The target is a helix-turn-helix protein from Actinomycetes, possibly a single domain of it.

Target sequence: MTWKKLDQIRRENPVTDEEEYGQAYAEASLAFELARLVYGLRTQAGLTQTELARRMGTTQSSVARWESGGSLPTIDLLDRLGRAVDVRLELVASHHDPTSSKDSPSCAVAFGAR

Starting antibody Fv, with VH and VL each numbered sequentially: VH: EVQLVESGGGLVQPGGSLRLSCAASEFTFDKYGMSWVRQAPGKGLEWVSVIDTEGVPEYADSVKGRFTISRDNSKNTLYLQMNSLRAEDTGVYYCARDDNGALDYWGQGTLVTVSS VL: DIQMTQSPSSLSASVGDRVTITCQASQDIYNELNWYQQKPGKAPKLLIFDTSNLHTGVPSRFSASGSGTDFTFTISSLQPEDIATYYCHQMFGYPQTFGQGTRLEIK

Backbone model:
């Protein structure tokens, strides 16, 4: 099941098979997390999808697809997003230590606005 | 089933104007972008214009300033106003539903002929 | 502007053959590519969207893959009704653009 297929089910057929919907939702969890990020960064910047697309050198349809969870943006596109809305982004890898109340970062990579 | 029916094509002299219409039915019109794509006789497809759900248009360079895309959501109708027509605008004009960039349903097209 | 180059421009194949058409973008378009079929005298029909997803009702003999700048469209076992011209279409940047088309004929 693809992101586009789940989006189509939601938009065109709101009454859907629960089992099929649940499977598509599980497969799309990362896409929904990133969709919320894209939506949040755009709206906090006060931009329409068209205005963001212009800044990113893409189409309104591409932005709409990322915000709906229909497509998973690449790290390069997230980098462009950060620049377009003047936001610094970081990927943080942390070592999990079950004996500590805090994780310690092992490395971080900054991108977007710097 | 999604239906798109173009109208308004015809024969026109260079420098003339035409207004194309595309009547849409069997889907929620205001939830989709809409596009115009044209095809000259014996040639490939050429993207002409799109209008998003908020009414913001984009155009191919070859038609910018001469063509105006618009939509009337209360009438489920897409329009293309074509001014200052040229011989190279001759072709079949298709309207298409824009499902997040994919043109998933097309009309059968309307022929525009620009000739002396 | 993003240029889309299809190869080949035309090809002939026999029923049952595997057919492959390629499309190359002049810049990275990520996965923002669709494939359309146009039979003579008819409107185009969406086959594949977002690089590899079959549109509703499209037979499973059609498939596609790729990313970035290089994309491939395949018919696993050519049928007589597949005589058409095939187009790729990028939707990443404005102006949106189509490849020049690939005309497919049966031997």
């Amino acid at each position: 099941m693809t992101w586009k297929k789940l989006d189509q089910i939601r938009r065109e057929n709101p009454v859907t098979d629960e089992e099929e919907y649940g499977q598509a939702y599980a497969e799309a969890s990362l896409a929904f997390e990133l969709a919320r990020l894209v939506y949040g960064l755009r709206t906090q910047a006060g931009l329409t999808q068209t205005e963001l697309a212009r800044r990113m050198g893409t189409t309104q349809s591409s932005v709409a697809r990322w915000e709906s969870g229909g497509s998973l943006p690449t790290i390069d596109l997230l980098d462009r997003l950060g620049r377009a809305v003047d936001v610094r982004l970081e990927l943080v890898a942390s070592h999990h230590d079950p004996t500590s109340s805090k994780d310690s970062p092992s490395c971080a990579v900054a991108f977007g606005a710097r | 089933e999604v239906q798109l029916v173009e109208s308004g094509g015809g024969l026109v002299q260079p420098g003339g104007s035409l207004r194309l219409s595309c009547a849409a039915s069997e889907f929620t019109f205001d939830k989709y972008g809409m596009s115009w794509v044209r095809q000259a006789p014996g040639k490939g497809l050429e993207w002409v214009s799109v209008i998003d759900t908020e009414g913001v248009p984009e155009y191919a360079d070859s038609v910018k300033g001469r063509f105006t895309i618009s939509r009337d959501n209360s009438k489920n109708t897409l329009y293309l106003q074509m001014n200052s027509l040229r011989a190279e605008d001759t072709g079949v004009y298709y309207c298409a539903r824009d499902d997040n960039g994919a043109l998933d349903y097309w009309g059968q097209g309307t022929l525009v002929t620009v000739s002396s | 502007d993003i240029q889309m180059t299809q190869s080949p421009s035309s090809l002939s194949a026999s029923v049952g053959d595997r057919v492959t058409i390629t499309c190359q973008a002049s810049q990275d378009i990520y996965n923002e590519l669709n494939w359309y079929q146009q039979k003579p005298g008819k409107a185009p029909k969406l086959l594949i969207f977002d690089t590899s997803n079959l549109h509703t009702g499209v037979p499973s003999r059609f498939s596609a893959s790729g990313s970035g700048t290089d994309f491939t469209f395949t018919i696993s076992s050519l049928q007589p009704e597949d005589i058409a011209t095939y187009y790729c279409h990028q939707m990443f940047g404005y102006p949106q653009t189509f490849g020049q088309g690939t005309r497919l004929e049966i031997k």

Every structure and outcome here reflects how a prediction model saw the interface, and none came from an experiment.

We begin with VL Phe92Arg, in CDR-L3. The phenylalanine lay against target Thr58 and Leu77, while its backbone hydrogen-bonded to Thr58 and Thr59. This mutant scored far below the starting template, and the model could not place it with confidence. A flexible, charged side chain was probably a poor substitute for a ring resting on nonpolar surface.

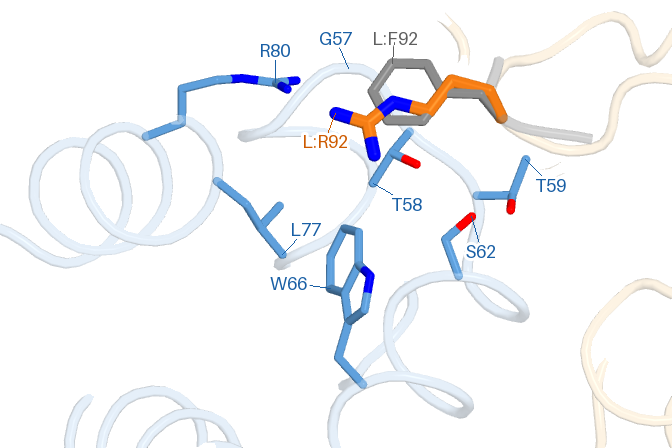
VL Phe92Arg near target Thr58, Thr59 and Leu77, with the old side chain gray, the new one orange and target residues blue. Here and below, any dashes link polar atoms that lie close in one sampled model; the text counts only contacts that most of the models share.

The next mutant combined VL Tyr30Lys, Asn31Gln and Tyr94Trp. In CDR-L1, Tyr30 had leaned on target Asp76 and Leu77 and hydrogen-bonded to Asp76, while Asn31 grazed target Ser71. Tyr94, in CDR-L3, had rested on target Thr59. By the model, the mutant was much less likely to bind, and it had no reliable pose. Replacing either tyrosine could have done the damage, but the mutations could not be judged separately.

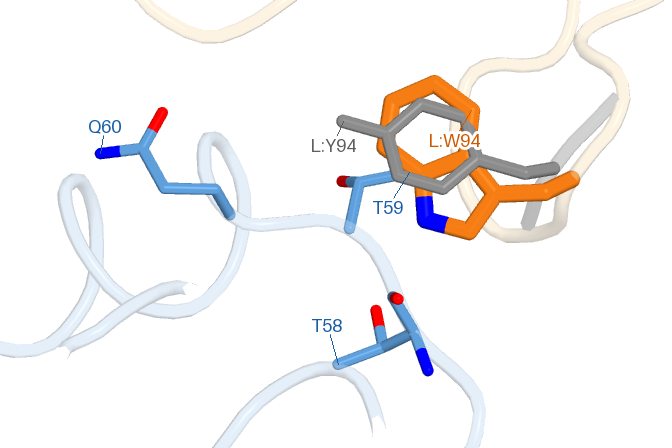
VL Tyr94Trp, overlaid on the template's pose, beside target Thr58, Thr59 and Gln60.

VL Tyr94Arg then changed only the tyrosine that rested on target Thr59. The result was a far poorer predicted binder, again without a dependable pose. Arginine offered length and hydrogen-bond donors, but this spot seemed to need something closer to tyrosine's shape and chemistry.

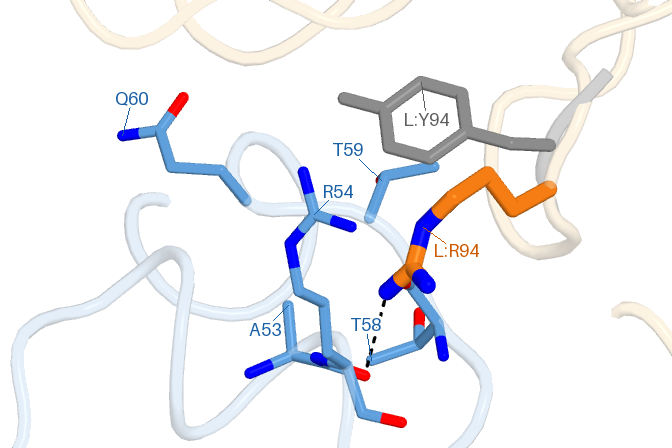
VL Tyr94Arg with target Arg54, Thr59 and Gln60.

Over in CDR-H3, VH Asp99Tyr replaced a residue with no consistent target contact. It scored below the template, and its placement was uncertain. The contacts did not explain this, although the aspartate may have shaped the loop or complemented nearby positive charge on the target.

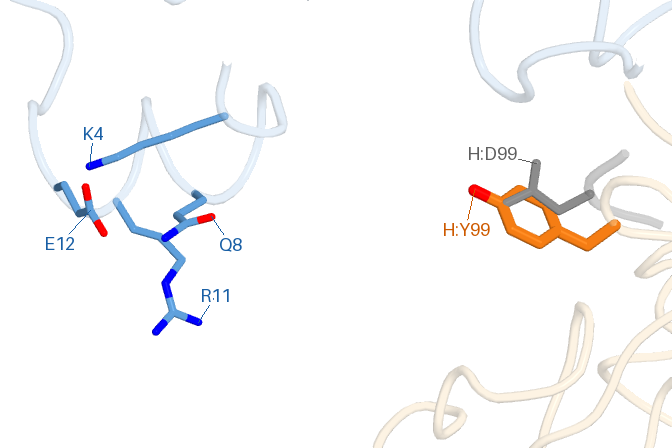
VH Asp99Tyr with target Lys4, Gln8, Arg11 and Glu12.

Next door, VH Asn100Leu changed a residue whose backbone hydrogen-bonded to target Arg65. The mutant was more likely to bind, by the model, and became the template. Leucine settled against target Ala64 and Arg65. Elsewhere, the backbone of VL Met91 gained a hydrogen bond to target Ser62, and VH Asp52 lost its bond to target Thr50. Alanine's methyl group and arginine's hydrocarbon stem plausibly made this face of the helix a better home for a nonpolar side chain.

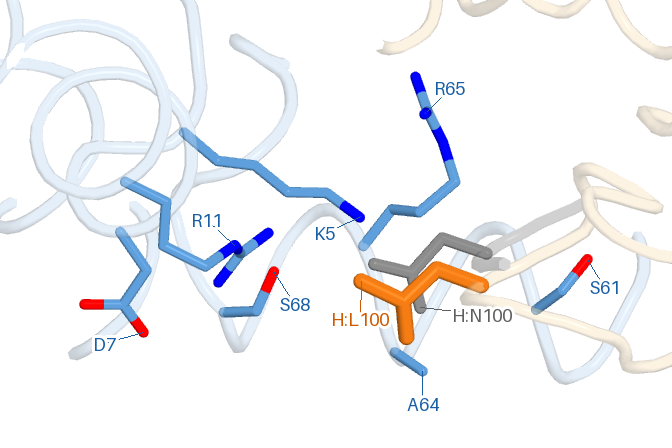
VH Asn100Leu beside target Ser61, Ala64, Arg65 and Ser68.

VL Gly93Gln added a side chain in CDR-L3, where glycine had just brushed target Thr59. The mutant scored level with the template, which stayed in place. Glutamine made only glancing contact with target Gly57 and Thr59, the pose shifted, and VL Met91 lost its bond to target Ser62. Apparently there was room here, but little to hold on to.

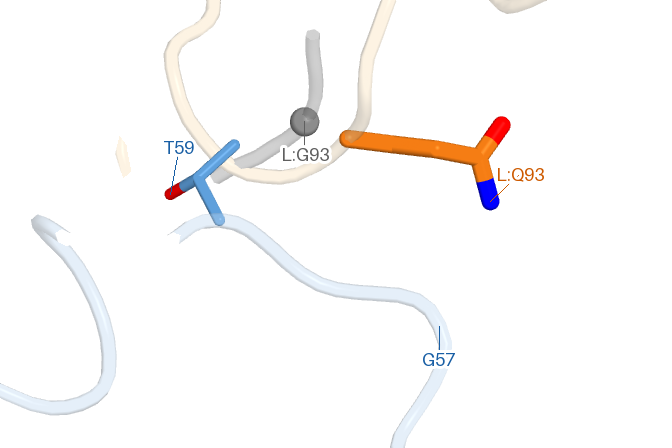
VL Gly93Gln beside target Gly57 and Thr59.

Farther along that loop, VL Gln96Leu replaced a glutamine with no regular partner on the target. This one was about as likely to bind, by the model, and was set aside. Leucine only skimmed target Thr59. VL Asp50 lost its salt bridge to target Arg65, and VL Tyr94 lost a hydrogen bond to the backbone of target Gln60, suggesting that neither was indispensable.

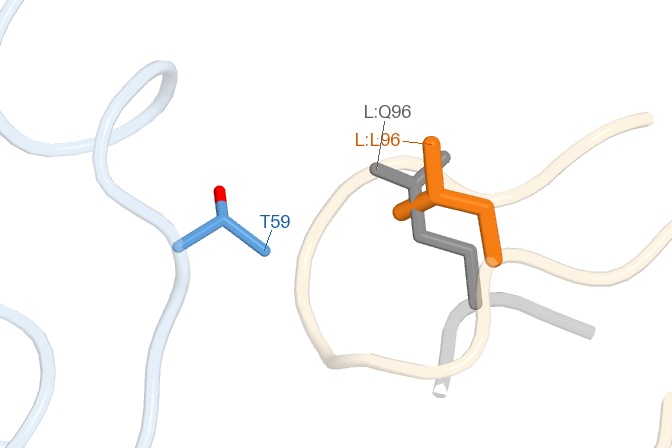
VL Gln96Leu near target Thr59.

Then came VL Tyr30Phe, Ser52Lys and Phe92Val together. Tyr30 had lain against target Thr74 and Leu77 and hydrogen-bonded to Asp76. Ser52, in CDR-L2, had no lasting contact, and Phe92 still covered target Thr58 and Leu77, with backbone bonds to Thr58 and Thr59. The score fell far below the template's, and no trustworthy pose emerged. Losing the hydroxyl at VL 30 or the ring at VL 92 might account for that, though the added lysine could not be ruled out.

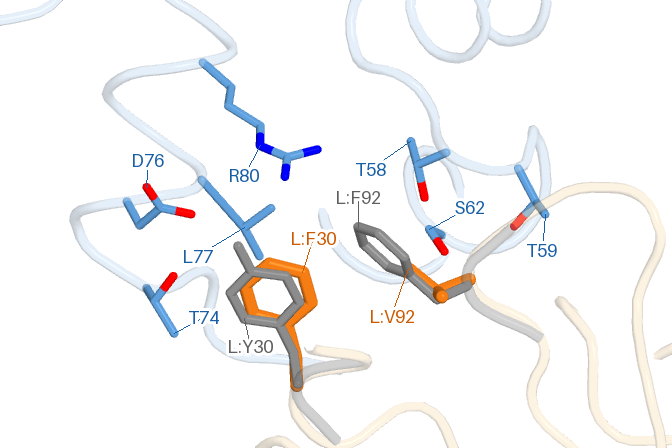
VL Phe92Val and Tyr30Phe, overlaid on the template's pose, with target Thr58, Thr74, Asp76 and Leu77.

VL Tyr94Phe removed just a hydroxyl group. In this template, the tyrosine sat on target Thr59 and hydrogen-bonded to the backbone of Gln60. The mutant was a much poorer predicted binder, and the model could not settle on a pose. Since the ring remained, the hydroxyl appeared to matter. Its bond to target Gln60 may not have been the whole story, because VL Gln96Leu had lost that bond at no evident cost.

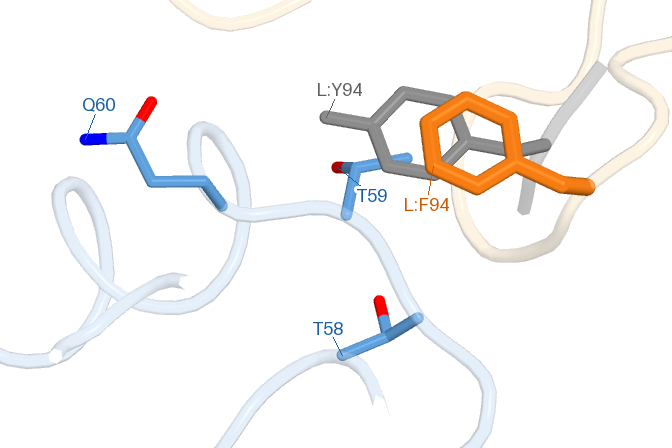
VL Tyr94Phe beside target Thr58, Thr59 and Gln60.

Now to CDR-H2, where VH Asp52Thr changed an aspartate lying against target Gln60. It scored above the template and took its place. Threonine kept that contact, but the pose shifted, and VH Glu54 gained hydrogen bonds to the backbone of target Gln49 and Thr50, as well as to the Thr50 side chain. The benefit was probably indirect: a small, uncharged residue may have let the neighboring glutamate seat itself against that helix.

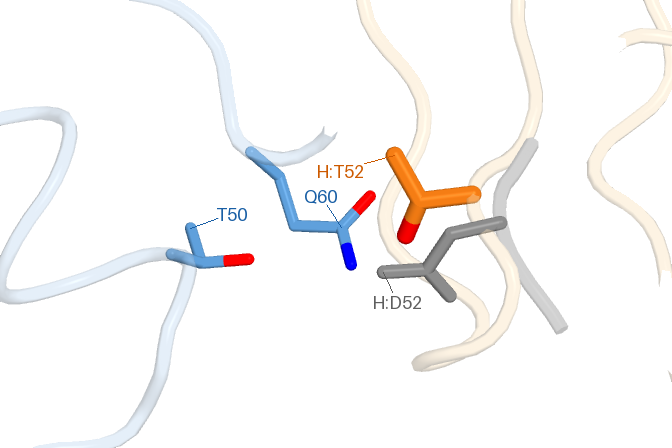
VH Asp52Thr with target Thr50 and Gln60.

VL Asn31Asp put a negative charge where asparagine had hydrogen-bonded to target Ser71. As a predicted binder it was neither better nor poorer, so the template stood. Aspartate formed a salt bridge with target Arg65, and VL Glu32 came to rest on target Ser62, while VL Tyr30 lost its packing against target Asp76. Gains and losses may have canceled, especially as that arginine already had acidic partners.

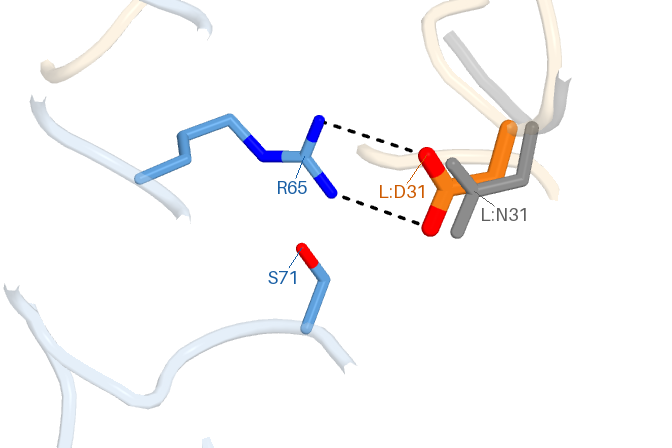
VL Asn31Asp with target Arg65 and Ser71.

VL Phe92Thr returned to the ring that covered target Thr58 and Leu77, at the position whose backbone bonded to Thr58 and Thr59. By the model, binding became much less likely. Threonine kept the backbone bonds but lost the packing. VL Tyr30 also lost its packing on target Thr74, Asp76 and Leu77, although VL Glu32 gained some on target Arg65. Notice that the backbone bonds were not enough. The phenylalanine probably both filled this patch and braced Tyr30, which would fit the results with arginine and valine too.

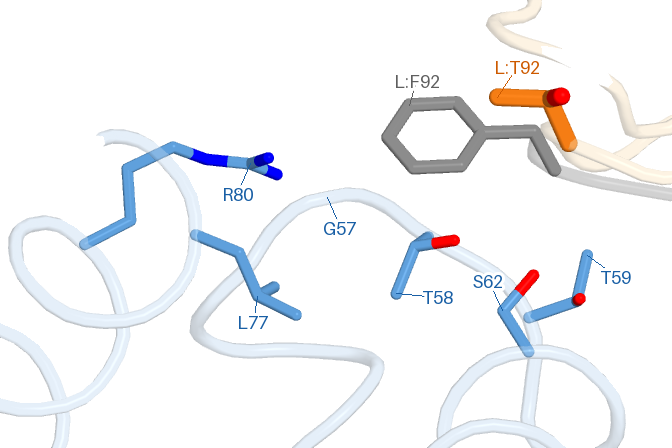
VL Phe92Thr with target Thr58, Thr59 and Leu77.

Another mutant brought together VL Asn31Asp, Gly93Gln and Gln96Val. Asn31 had hydrogen-bonded to target Ser71, while Gly93 and Gln96 each grazed target Thr59. This was a better predicted binder, and all three mutations passed into the new template. Yet the new side chains made only light contact: Asp31 with target Ser71, Gln93 with target Gly57 and Thr59, and Val96 with target Thr59. Those contacts did not explain the gain. The first two mutations had made no difference singly, and valine was never tried alone, so none could take the credit.

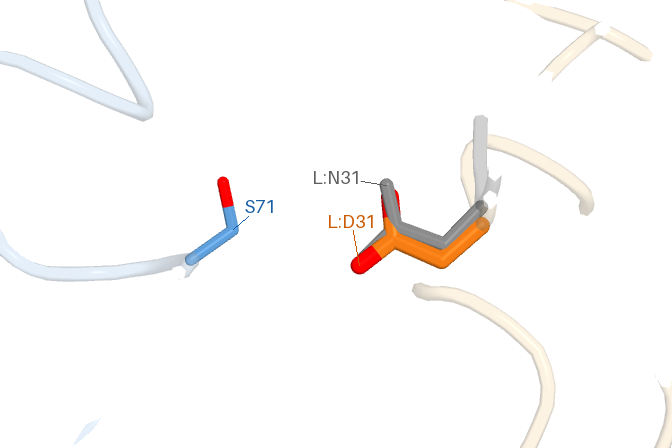
VL Asn31Asp beside target Ser71.

VL Glu32Thr shortened a CDR-L1 residue that hydrogen-bonded to target Ser62 and formed a salt bridge with Arg65. The score was essentially unchanged, and the template kept its glutamate. Threonine hardly reached either partner, and VH Leu100 lost a backbone bond to target Arg65. However, VL Asp31 took up a salt bridge with that arginine, VL Asp50 pressed against it, and the VL Met91 backbone bonded to target Ser62. The neighbors seemed able to cover for the missing acid.

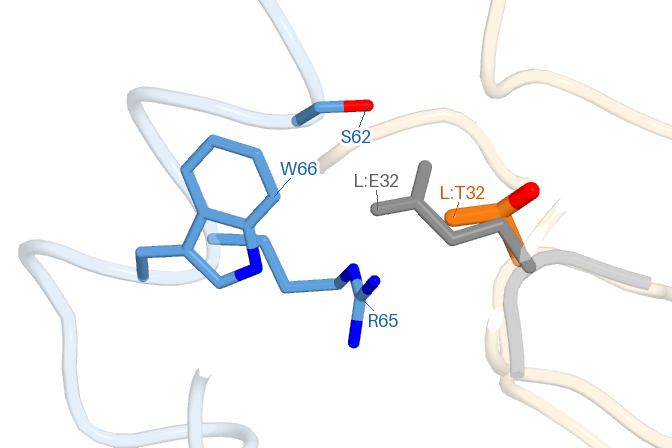
VL Glu32Thr with target Ser62, Arg65 and Trp66.

In the same loop, VL Ile29Val trimmed a residue with no stable target contact. It was no more or less likely to bind, by the model, and was not kept. Valine made no steady contact either, and so conservative a change presumably left the loop much as it was.

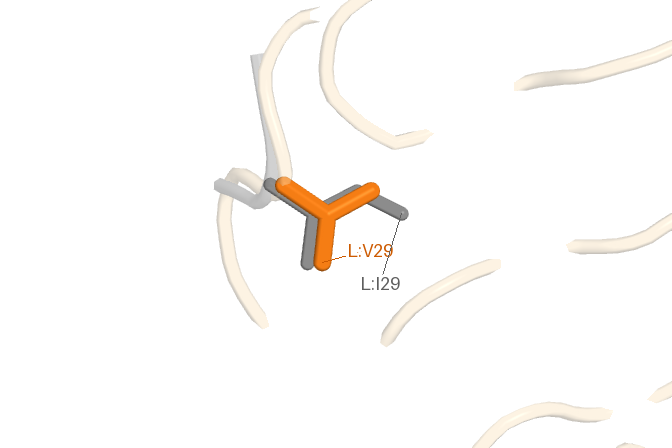
VL Ile29Val, with no target residue close enough to be drawn.

VL Gln93Tyr placed a ring where glutamine had brushed target Gly57 and Thr59. The mutant scored on a par with the template and was left behind. The pose moved, but tyrosine touched the same residues just as lightly, suggesting that this side chain pointed mostly away from the interface.

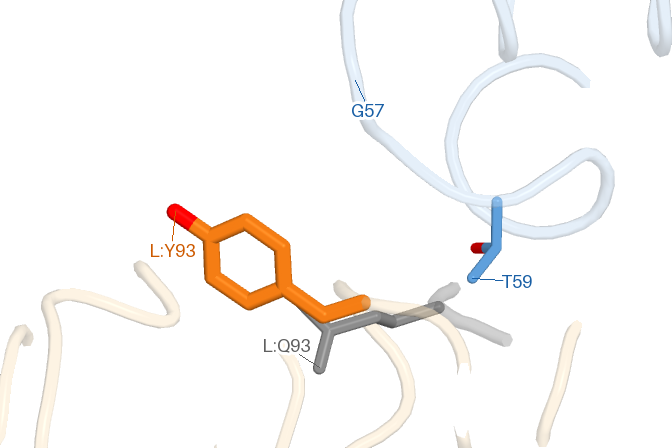
VL Gln93Tyr beside target Gly57 and Thr59.

VH Thr53His and Glu54Tyr were then combined with VL Asp31Ser. Thr53 had skimmed target Gln60, and Asp31 had skimmed target Ser71. Glu54 had lain against target Gln49, hydrogen-bonding to the backbone of Gln49 and Thr50 and to the Thr50 side chain. The mutant scored far below the template. Tyr54 kept only a bond to target Thr50, His53 had no steady contact, and Ser31 still grazed target Ser71. VL Asp50 lost its salt bridge to target Arg65, while the VL Met91 backbone gained a bond to target Ser62. Losing the glutamate's hold on the target backbone was the likeliest cause, though no mutant isolated it.

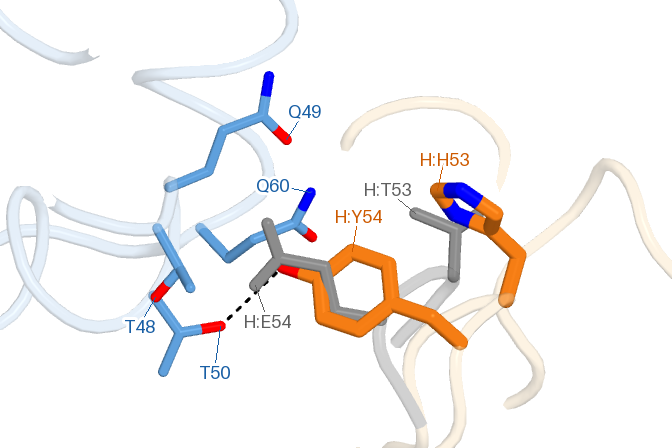
VH Glu54Tyr and Thr53His with target Gln49, Thr50 and Gln60.

VL Leu54Tyr altered a CDR-L2 residue that had no persistent contact with the target. It was a comparable predicted binder, and the template remained. Tyrosine found no partner either, probably lying too far out to contribute. The salt bridge from VL Asp50 to target Arg65 disappeared, again without apparent cost.

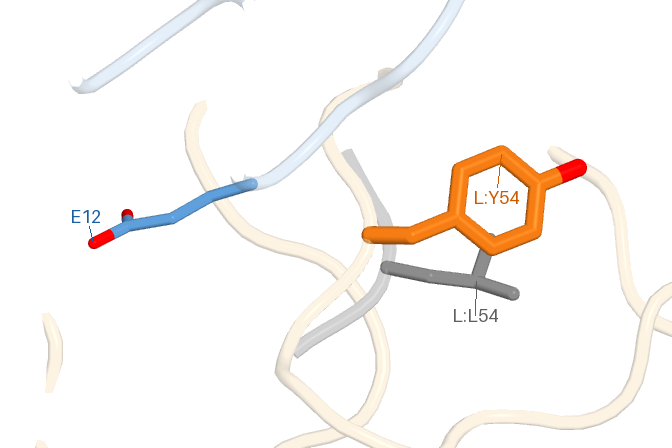
VL Leu54Tyr with target Glu12.

The best design overall therefore carried VH Asp52Thr and Asn100Leu, together with VL Asn31Asp, Gly93Gln and Gln96Val. It scored far above the starting antibody, and the model was confident of its interface.

Final sequences: VH: EVQLVESGGGLVQPGGSLRLSCAASEFTFDKYGMSWVRQAPGKGLEWVSVITTEGVPEYADSVKGRFTISRDNSKNTLYLQMNSLRAEDTGVYYCARDDLGALDYWGQGTLVTVSS VL: DIQMTQSPSSLSASVGDRVTITCQASQDIYDELNWYQQKPGKAPKLLIFDTSNLHTGVPSRFSASGSGTDFTFTISSLQPEDIATYYCHQMFQYPVTFGQGTRLEIK

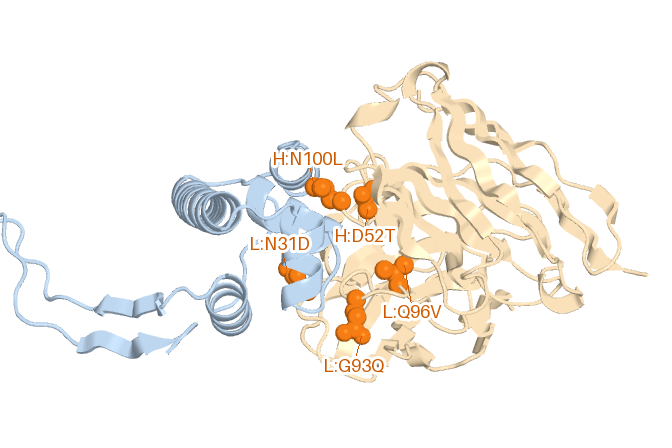
The whole final complex, with the target pale blue, the binder pale orange and side chains that differ from the start as orange spheres.

So what did this target want from a binder? Above all, the predictions favored phenylalanine at VL 92, covering target Thr58 and Leu77, and tyrosine at VL 94, resting on target Thr59. Backbone hydrogen bonds from VL Met91 and Phe92 tied CDR-L3 to that same target loop. They also favored keeping VL Tyr30 against target Thr74, Asp76 and Leu77, though it was only ever changed alongside other residues.

In VH, they favored a nonpolar leucine at 100 against target Ala64, and a small, neutral threonine at 52 against target Gln60. Glutamate at VH 54 appeared well suited to the backbone of target Gln49 and Thr50. Around target Arg65, the preferred design kept acidic side chains at VL 32 and 50, although either salt bridge could be spared. Its other contacts were never tested by mutation: VH Val56 on target Thr50, a salt bridge from VH Glu58 to target Arg54, and the framework residue VL Phe49 on target Lys5.

Single mutations at VL 29, 31, 54, 93 and 96 made little difference, though one combination at 31, 93 and 96 helped. What the predictions disfavored was a small or charged residue at VL 92, any tested replacement of VL Tyr94, even phenylalanine, tyrosine in place of VH Asp99 and, less certainly, bulky rings at VH 53 and 54.